# A nanobody against a bacterial HEPN domain-containing protein

A tyrosine sits in a loop of our target, a bacterial HEPN domain-containing protein, offering an aromatic ring beside helices that mix greasy and charged side chains. Facing it is a nanobody, whose binding loops are CDR1, CDR2 and CDR3. All structures and binding effects here come from computation, with nothing measured.

Target sequence: MGVAEAMYEKGKYTYALFVGHLSLEKLLKALVVKTTQKHAPYTHSLPLLADKSGIQIPKKTIKSLARFMEFHFEARYPDEQQNFYKKCTKKFATKKLQEIREAFIWLKERL

Starting nanobody: QVQLQESGGGLVQAGGSLRLSCAASGQYVYALDMGWFRQAPGKEREFVALIRSLDDSTYYADSVQGRFTISRDNAETTVYLQMNSLKPEDTAVYYCAASFSGSGPRPSGFDYWGQGTQVTVSS

The predicted pose of the binder on its target:
């Protein structure tokens, strides 16, 4: 989360959200390992990692994790990446980074 | 785990309509991207339609654009494929597919698959 906050302070909003999403991915992989005693799956999918973690996660948090997949830079569907760059204003990034921070704190308390 | 159950396949005359359903059961199924693939005898499995969990955006193969419509129920656990103006070349086994990953419209990007439902369009 520290790198995401630093990028936000520098006005690197798309990169801040990407790094914030990666922080959640790493945390969810750690939860999978803790609960299953097995390697986390090789995936970038936050909802899949949440499912594999075995912990009970509120619907609000799962929906947020699914929405954070938008911050991954790899193109999945036509115009998806371009649409993200267009809407990633300071206001959007401020709101989304706060949502990431809340999900991170909630998940970290269960590590 | 997530399980997918298709229904609604059958025999129909060219120009007719069918509506396929795919019910998802399991944990967090409301966060799945869901869609349809089809496979005709002797051919590779091809993308038909997809609905995104993020915003309900829809994507279609060129061959079905304007004739097929994908939709999701209010509970976000069942998707439908409304198939209109059916042609004999639409004859195939139709597979429901789902993914948490938001992968592209390739079969390798989907984690869960139904067993398939046969659609046969007679001339």
């Amino acid at each position: 989360m520290g790198v995401a906050e630093a990028m936000y302070e520098k006005g690197k909003y798309t990169y801040a959200l990407f790094v914030g999403h990666l922080s959640l991915e790493k945390l969810l992989k750690a939860l999978v390992v803790k609960t299953t005693q097995k390697h986390a799956p090789y995936t970038h999918s936050l909802p899949l990692l949440a499912d594999k973690s075995g912990i009970q996660i509120p619907k609000k948090t799962i929906k947020s994790l699914a929405r954070f997949m938008e911050f991954h830079f790899e193109a999945r569907y036509p115009d998806e990446q371009q649409n993200f760059y267009k809407k990633c204003t300071k206001k959007f990034a401020t709101k989304k980074l706060q949502e990431i921070r809340e999900a991170f704190i909630w998940l970290k308390e269960r590590l | 785990q997530v399980q997918l159950q298709e229904s609604g396949g059958g025999l129909v005359q060219a120009g007719g309509s069918l509506r396929l359903s795919c019910a998802a059961s399991g944990q967090y199924v409301y966060a799945l991207d869901m869609g349809w693939f089809r496979q005709a005898p002797g051919k590779e499995r091809e993308f038909v339609a997809l609905i995104r969990s993020l915003d309900d955006s829809t994507y279609y193969a060129d061959s079905v654009q304007g004739r097929f419509t994908i939709s999701r129920d209010n509970a976000e656990t069942t998707v439908y494929l409304q198939m209109n103006s059916l042609k004999p070349e639409d004859t195939a086994v139709y597979y429901c597919a789902a993914s948490f990953s938001g992968s592209g419209p390739r079969p390798s990007g989907f984690d869960y698959w139904g067993q398939g439902t046969q659609v046969t369009v007679s001339s």

Numbering runs sequentially along each chain, without an antibody scheme. Every replacement is in the nanobody, and each mutant is compared with the working design, the best so far.

## The three binding loops

Q: Is the F100L, Y112H mutant predicted to bind worse than the starting design?

A: Yes, far worse. In CDR3, Phe100 rests on the target's Pro47 and Leu48 and hydrogen-bonds through its backbone to Ser45, while Tyr112 grazes Leu48 and Asp51. The mutant cannot be placed reliably. Leucine may cover that greasy patch less well than a ring, but either replacement could be responsible.

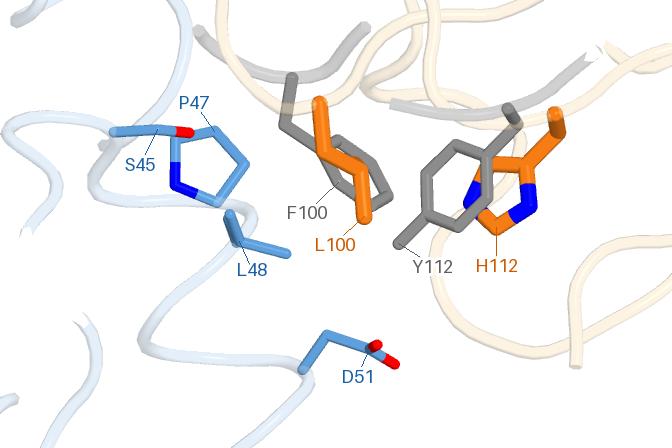
F100L and Y112H by the target's Ser45, Pro47, Leu48 and Asp51, with old side chains gray, new ones orange and target residues blue. Throughout, dashed lines are the polar contacts of just the one model drawn; some don't hold up in repeat predictions, and the text doesn't count them.

Q: How does S53G look for binding?

A: Poor; predicted binding deteriorates. Ser53 in CDR2 has no lasting target contact, yet glycine leaves the binding mode uncertain. Contacts do not explain this, though the loop may become too flexible.

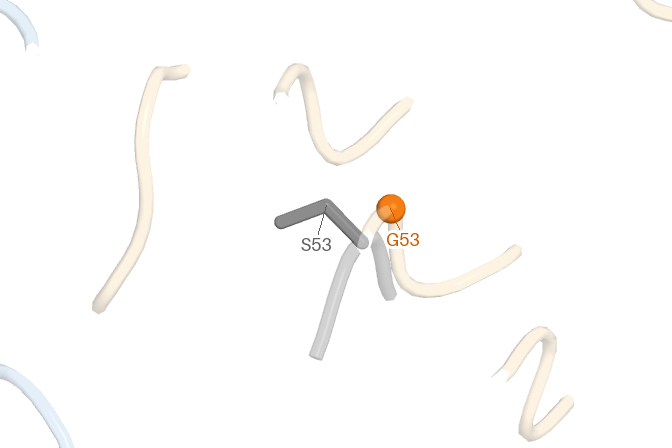
S53G, with no target residue near enough to draw.

Q: Can we order Y30R with P105E without worrying about losing binding?

A: No, binding is expected to drop sharply. Tyr30 in CDR1 lies against the target's Lys59, Ile62 and Lys63, and Pro105 in CDR3 against its Tyr77. No dependable complex emerges. Both replacements put charge where a ring sat, and arginine between two lysines may be repelled.

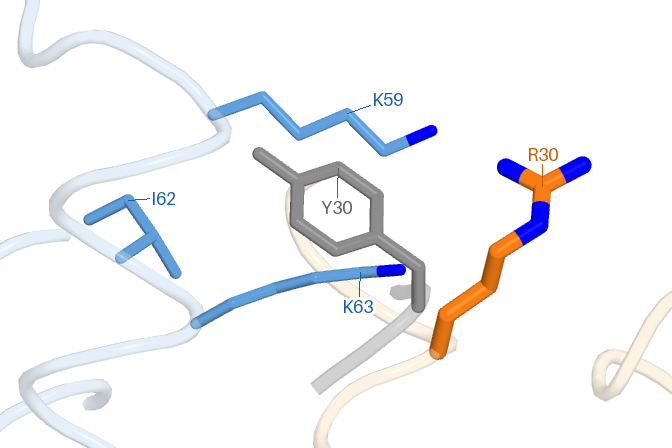
Y30R beside the target's Lys59, Ile62 and Lys63.

Q: Might Y59F with F100L make a weaker binder in the model?

A: Yes, much weaker. Tyr59 in CDR2 touches the target's Tyr77 and Pro78. Removing its hydroxyl along with the Phe100 ring leaves no convincing arrangement. F100L is a recurring suspect, though not tested alone.

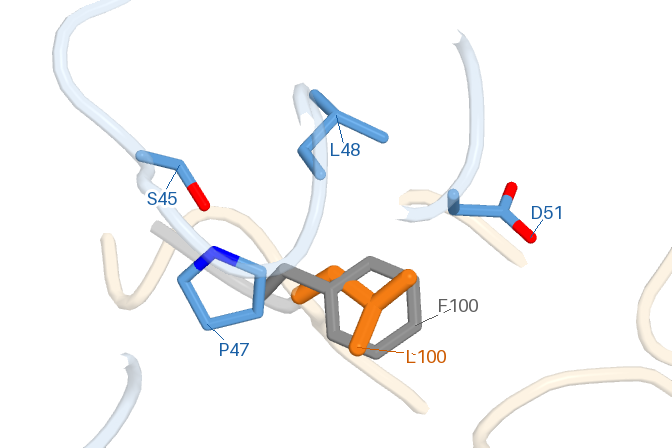
F100L near the target's Ser45, Pro47, Leu48 and Asp51.

Q: Is the nanobody predicted to bind better with S99E?

A: Yes, better. Neither serine nor glutamate at this CDR3 position holds a steady contact, so the effect seems indirect. The nanobody's Gln27 gains a hydrogen bond to the target's Asp51, and its Ala31 meets Pro47. The backbone bond to the target's Ser45 passes from Phe100 to Ser101, while Ser103 loses its bond to Tyr77. S99E enters the working design.

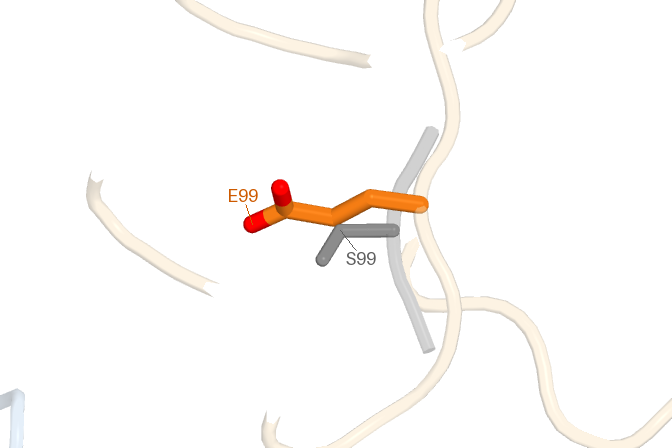
S99E, with no target residue close enough to show.

Q: Is the Y28F, G104S mutant computed to bind worse than the working design?

A: Yes, worse. Tyr28 in CDR1 nestles against the target's Ala50, Asp51 and Ile62 and hydrogen-bonds to the backbone of Ile55 and Ile57. Phenylalanine keeps the packing but lacks the hydroxyl for those bonds. In CDR3, position 104 also loses its backbone bond to the target's Arg76. Either loss could matter.

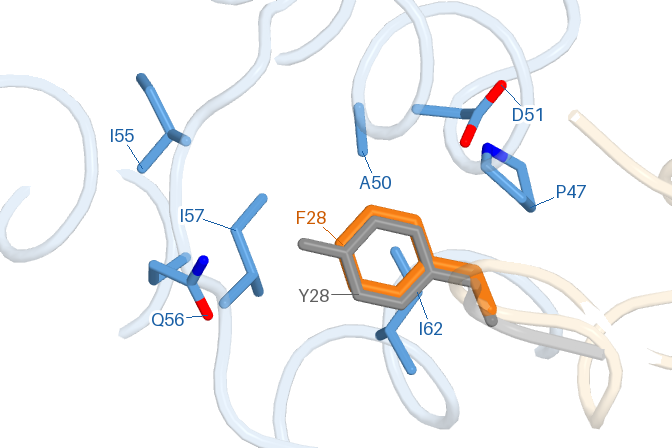
Y28F among the target's Ala50, Asp51, Ile55, Ile57 and Ile62.

## CDR2 and the surface around the target's Glu80

Q: How does D55S look?

A: Promising: predicted binding improves. Asp55 in CDR2 has no stable contact, whereas serine hydrogen-bonds to the target's Glu80. Removing a negative charge near that glutamate plausibly helps too. Next door, the nanobody's Leu54 gains contact with the target's Lys63 and Ala66. We carry D55S forward.

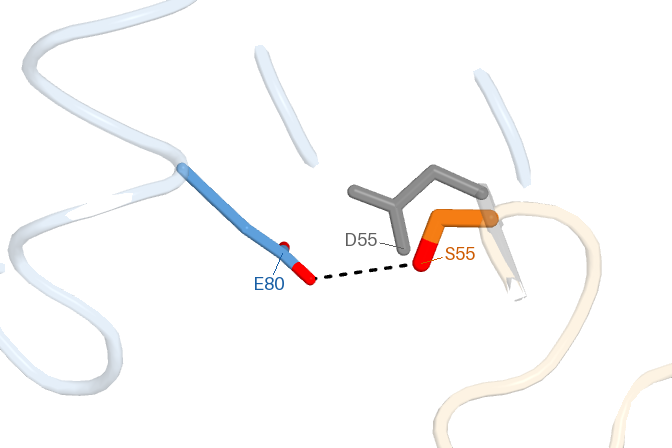
D55S beside the target's Glu80.

## CDR3 and its neighbors along the target's helices

Q: Can we safely order Y30E with S101Y?

A: No, expect a large fall in binding. Tyr30 gives up its ring on the target's Lys59, Ile62 and Lys63. Ser101 in CDR3, bonded through its backbone to the target's Ser45 and touching Met69, becomes much bulkier. The model finds no trustworthy placement, so the two effects stay entangled.

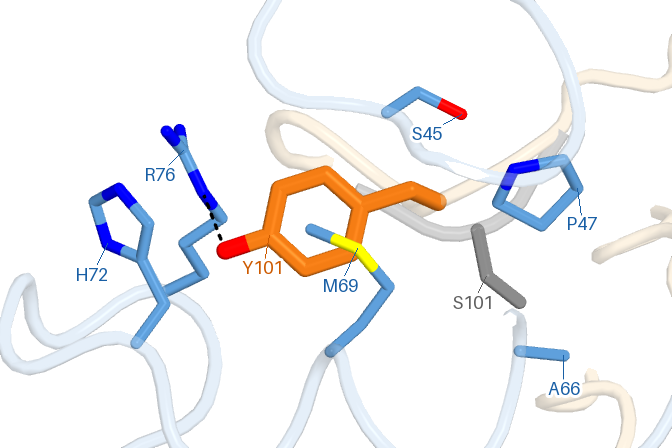
S101Y amid the target's Ser45, Pro47, Ala66, Met69 and Arg76.

Q: Would Y59F with F100L weaken predicted binding in the present working design?

A: Yes, greatly again. Tyr59 now hydrogen-bonds to the target's Asp79, and Phe100 spans Pro47, Leu48 and Asp51. The mutant gives up both hydroxyl and ring, and its position on the target is again unresolved.

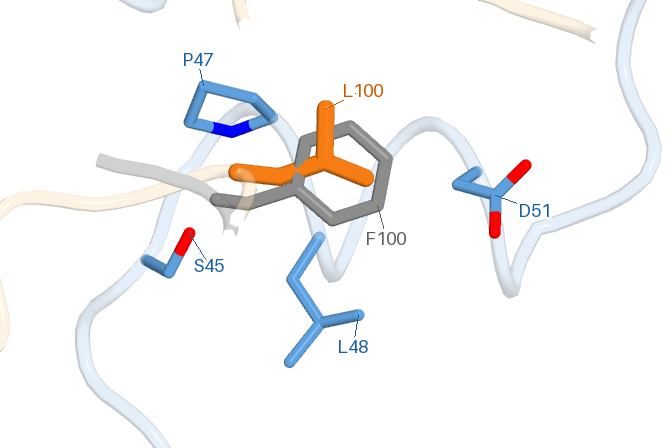
F100L facing the target's Ser45, Pro47, Leu48 and Asp51.

Q: Is modelled binding better with S101Y alone?

A: No, far worse. Tyrosine touches the target's Ser45 and Met69 and hydrogen-bonds to Arg76, but the backbone bond to Ser45 disappears. So do the Gln27 bond to the target's Asp51 and a salt bridge that the nanobody's Glu99 has by now formed with Arg76. The large ring probably displaces its neighbors.

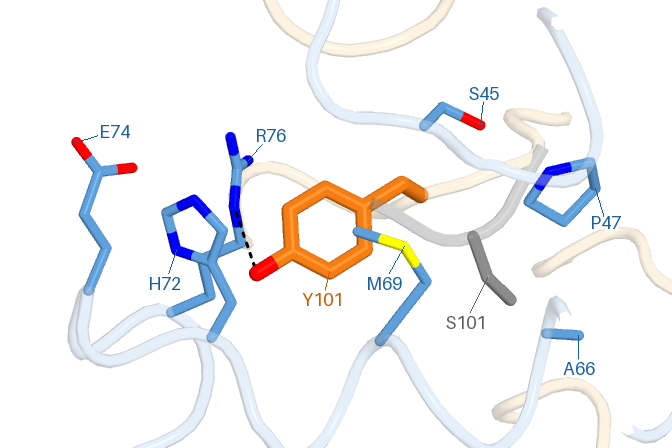
S101Y near the target's Ser45, Met69, His72, Glu74 and Arg76.

Q: Is the L54P, S55G mutant predicted to bind worse?

A: No, it is better. In CDR2, Pro54 keeps leucine's contacts with the target's Ala66 and Arg67 but not Lys63, and Gly55 gives up the bond to Glu80. These losses do not explain a gain; perhaps proline followed by glycine favors a suitable turn. Both join the working design.

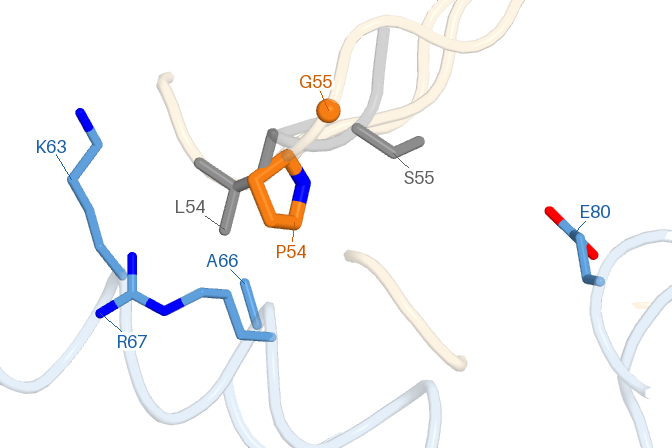
L54P and S55G by the target's Lys63, Ala66, Arg67 and Glu80.

Q: What is the outlook for S101E?

A: Poor; computed binding deteriorates steeply. Ser101 has its backbone bond to the target's Ser45 and now touches Ala66. Glutamate merely leans on Ser45, and the nanobody's Ala31 loses the target's Pro47. Together with tyrosine, this suggests little room for a larger side chain.

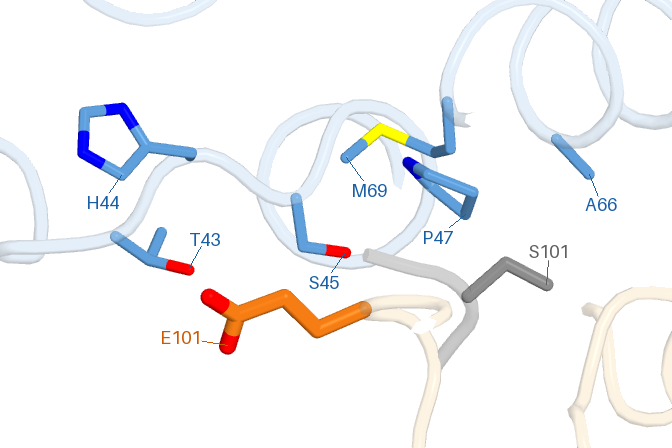
S101E near the target's His44, Ser45, Pro47, Ala66 and Met69.

Q: Can we order F100W and expect to keep our binding?

A: No, binding likely drops. Tryptophan touches the same target residues as phenylalanine, namely Pro47, Leu48 and Asp51, so the contacts offer no reason. The larger ring may simply fit less well.

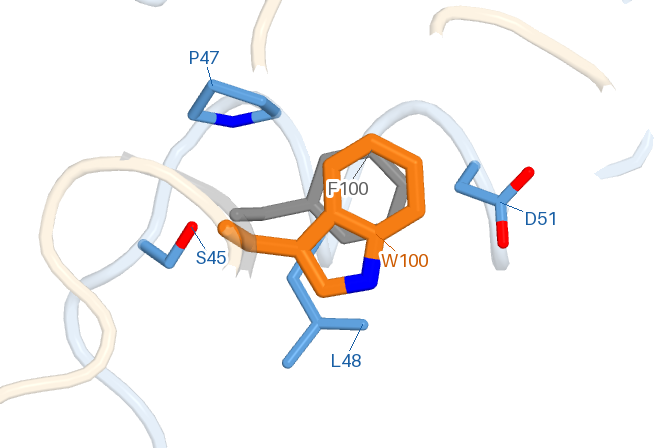
F100W against the target's Ser45, Pro47, Leu48 and Asp51.

## CDR2 and the loop bearing the target's Arg76

Q: Might P54L with R106I give a weaker predicted binder?

A: Yes, weaker. Leu54 regains the target's Lys63, and Ile106 in CDR3 brushes Arg76, where arginine had no steady partner. Even the Glu99 salt bridge to the target's Arg76 returns. Added contacts do not account for a decline; losing proline's rigidity might, but R106I clouds that inference.

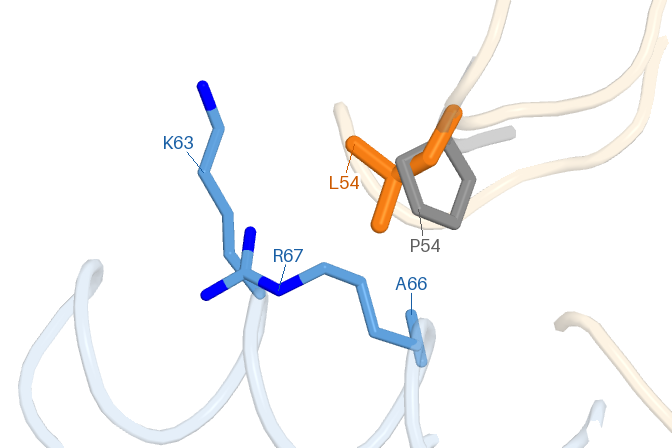
P54L beside the target's Lys63, Ala66 and Arg67.

Q: Does the model favor binding with S53K and Y112F?

A: Yes, binding is predicted to improve. Ser53 only skims the target's Ala66, whereas Lys53 and neighboring Pro54 both form backbone hydrogen bonds to Arg76. Phe112 loses tyrosine's faint touch on the target's Leu48, and the framework's Glu76 loses its salt bridge to Lys63. CDR2 appears to reseat, though neither replacement can take sole credit. We keep both.

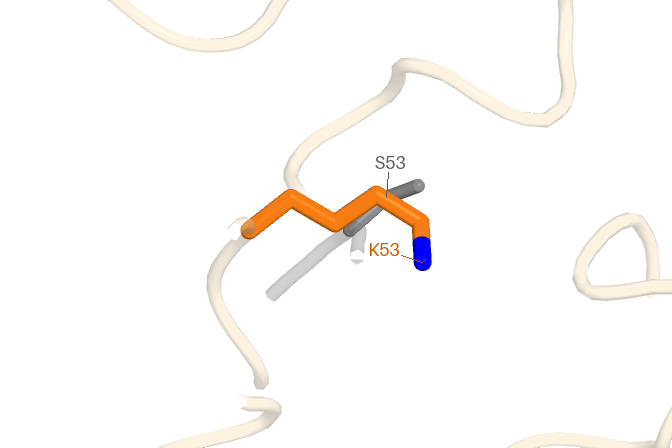
S53K, with no target residue within drawing range.

Q: Is the Y30E, S101P mutant expected to bind worse?

A: Yes, far worse. Glu30 still reaches the target's Lys59 and Lys63 but loses Ile62. Pro101 retains the backbone bond to the target's Ser45 and adds Pro47, Ala66 and Met69. Opposite charge may be a poor substitute for the tyrosine ring, or proline may strain CDR3.

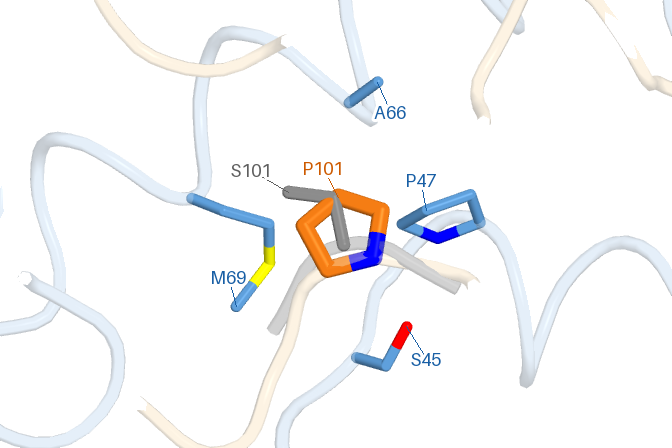
S101P among the target's Ser45, Pro47, Ala66 and Met69.

Q: How does R52G look for binding?

A: Poor; predicted binding falls a long way. Arg52 in CDR2 lies on the target's Tyr77 and forms a salt bridge with Glu80. Glycine loses both, and the Pro54 bond to the target's Arg76 goes too. Those interactions apparently outweigh any repulsion between the two nearby arginines.

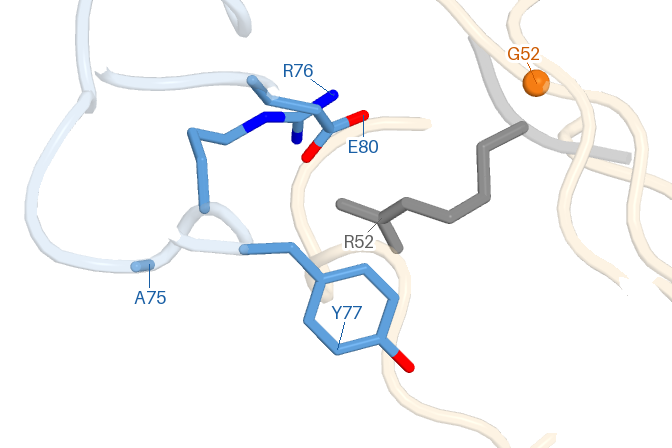
R52G by the target's Ala75, Arg76, Tyr77 and Glu80.

## What this target wants from a binder

The best design carries S53K, L54P, D55G (by way of serine), S99E and Y112F. It is predicted to bind far better than the start, with a confidently modelled interface.

Final nanobody: QVQLQESGGGLVQAGGSLRLSCAASGQYVYALDMGWFRQAPGKEREFVALIRKPGDSTYYADSVQGRFTISRDNAETTVYLQMNSLKPEDTAVYYCAAEFSGSGPRPSGFDFWGQGTQVTVSS

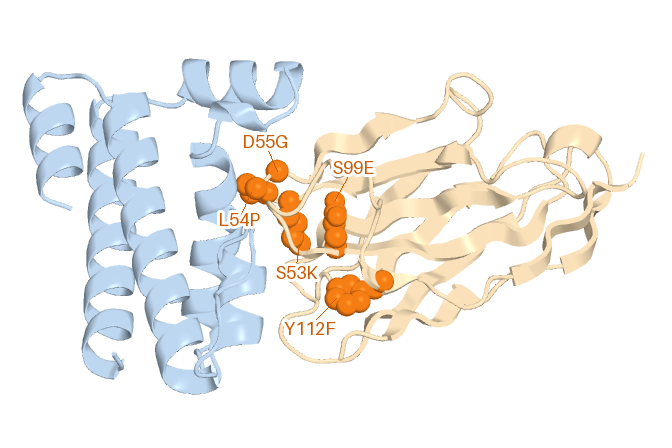
The final complex, with the target pale blue, the nanobody pale orange and side chains that differ from the start as orange spheres.

The predictions favor aromatic side chains along the target's helices: the nanobody's Phe100 on Pro47 and Leu48, Tyr30 across Lys59, Ile62 and Lys63, and Tyr28 with its hydroxyl available to the backbone of Ile57. Around the target's Tyr77, Asp79 and Glu80, they favor Arg52 for its reach and positive charge, with Tyr59 supplying a ring and hydrogen bonds. The support for these three tyrosines comes only from paired replacements.

They also favor Lys53, Pro54 and Gly55 in CDR2, where the nanobody's backbone engages the target's Arg76. In CDR3 they favor glutamate at 99 and a small serine at 101, whose backbone bonds to the target's Ser45.

The predictions argue against glycine at the nanobody's 52 or 53, aspartate at 55, tryptophan at 100 and larger side chains at 101. With less certainty, they also disfavor leucine at 100 and charge at 30.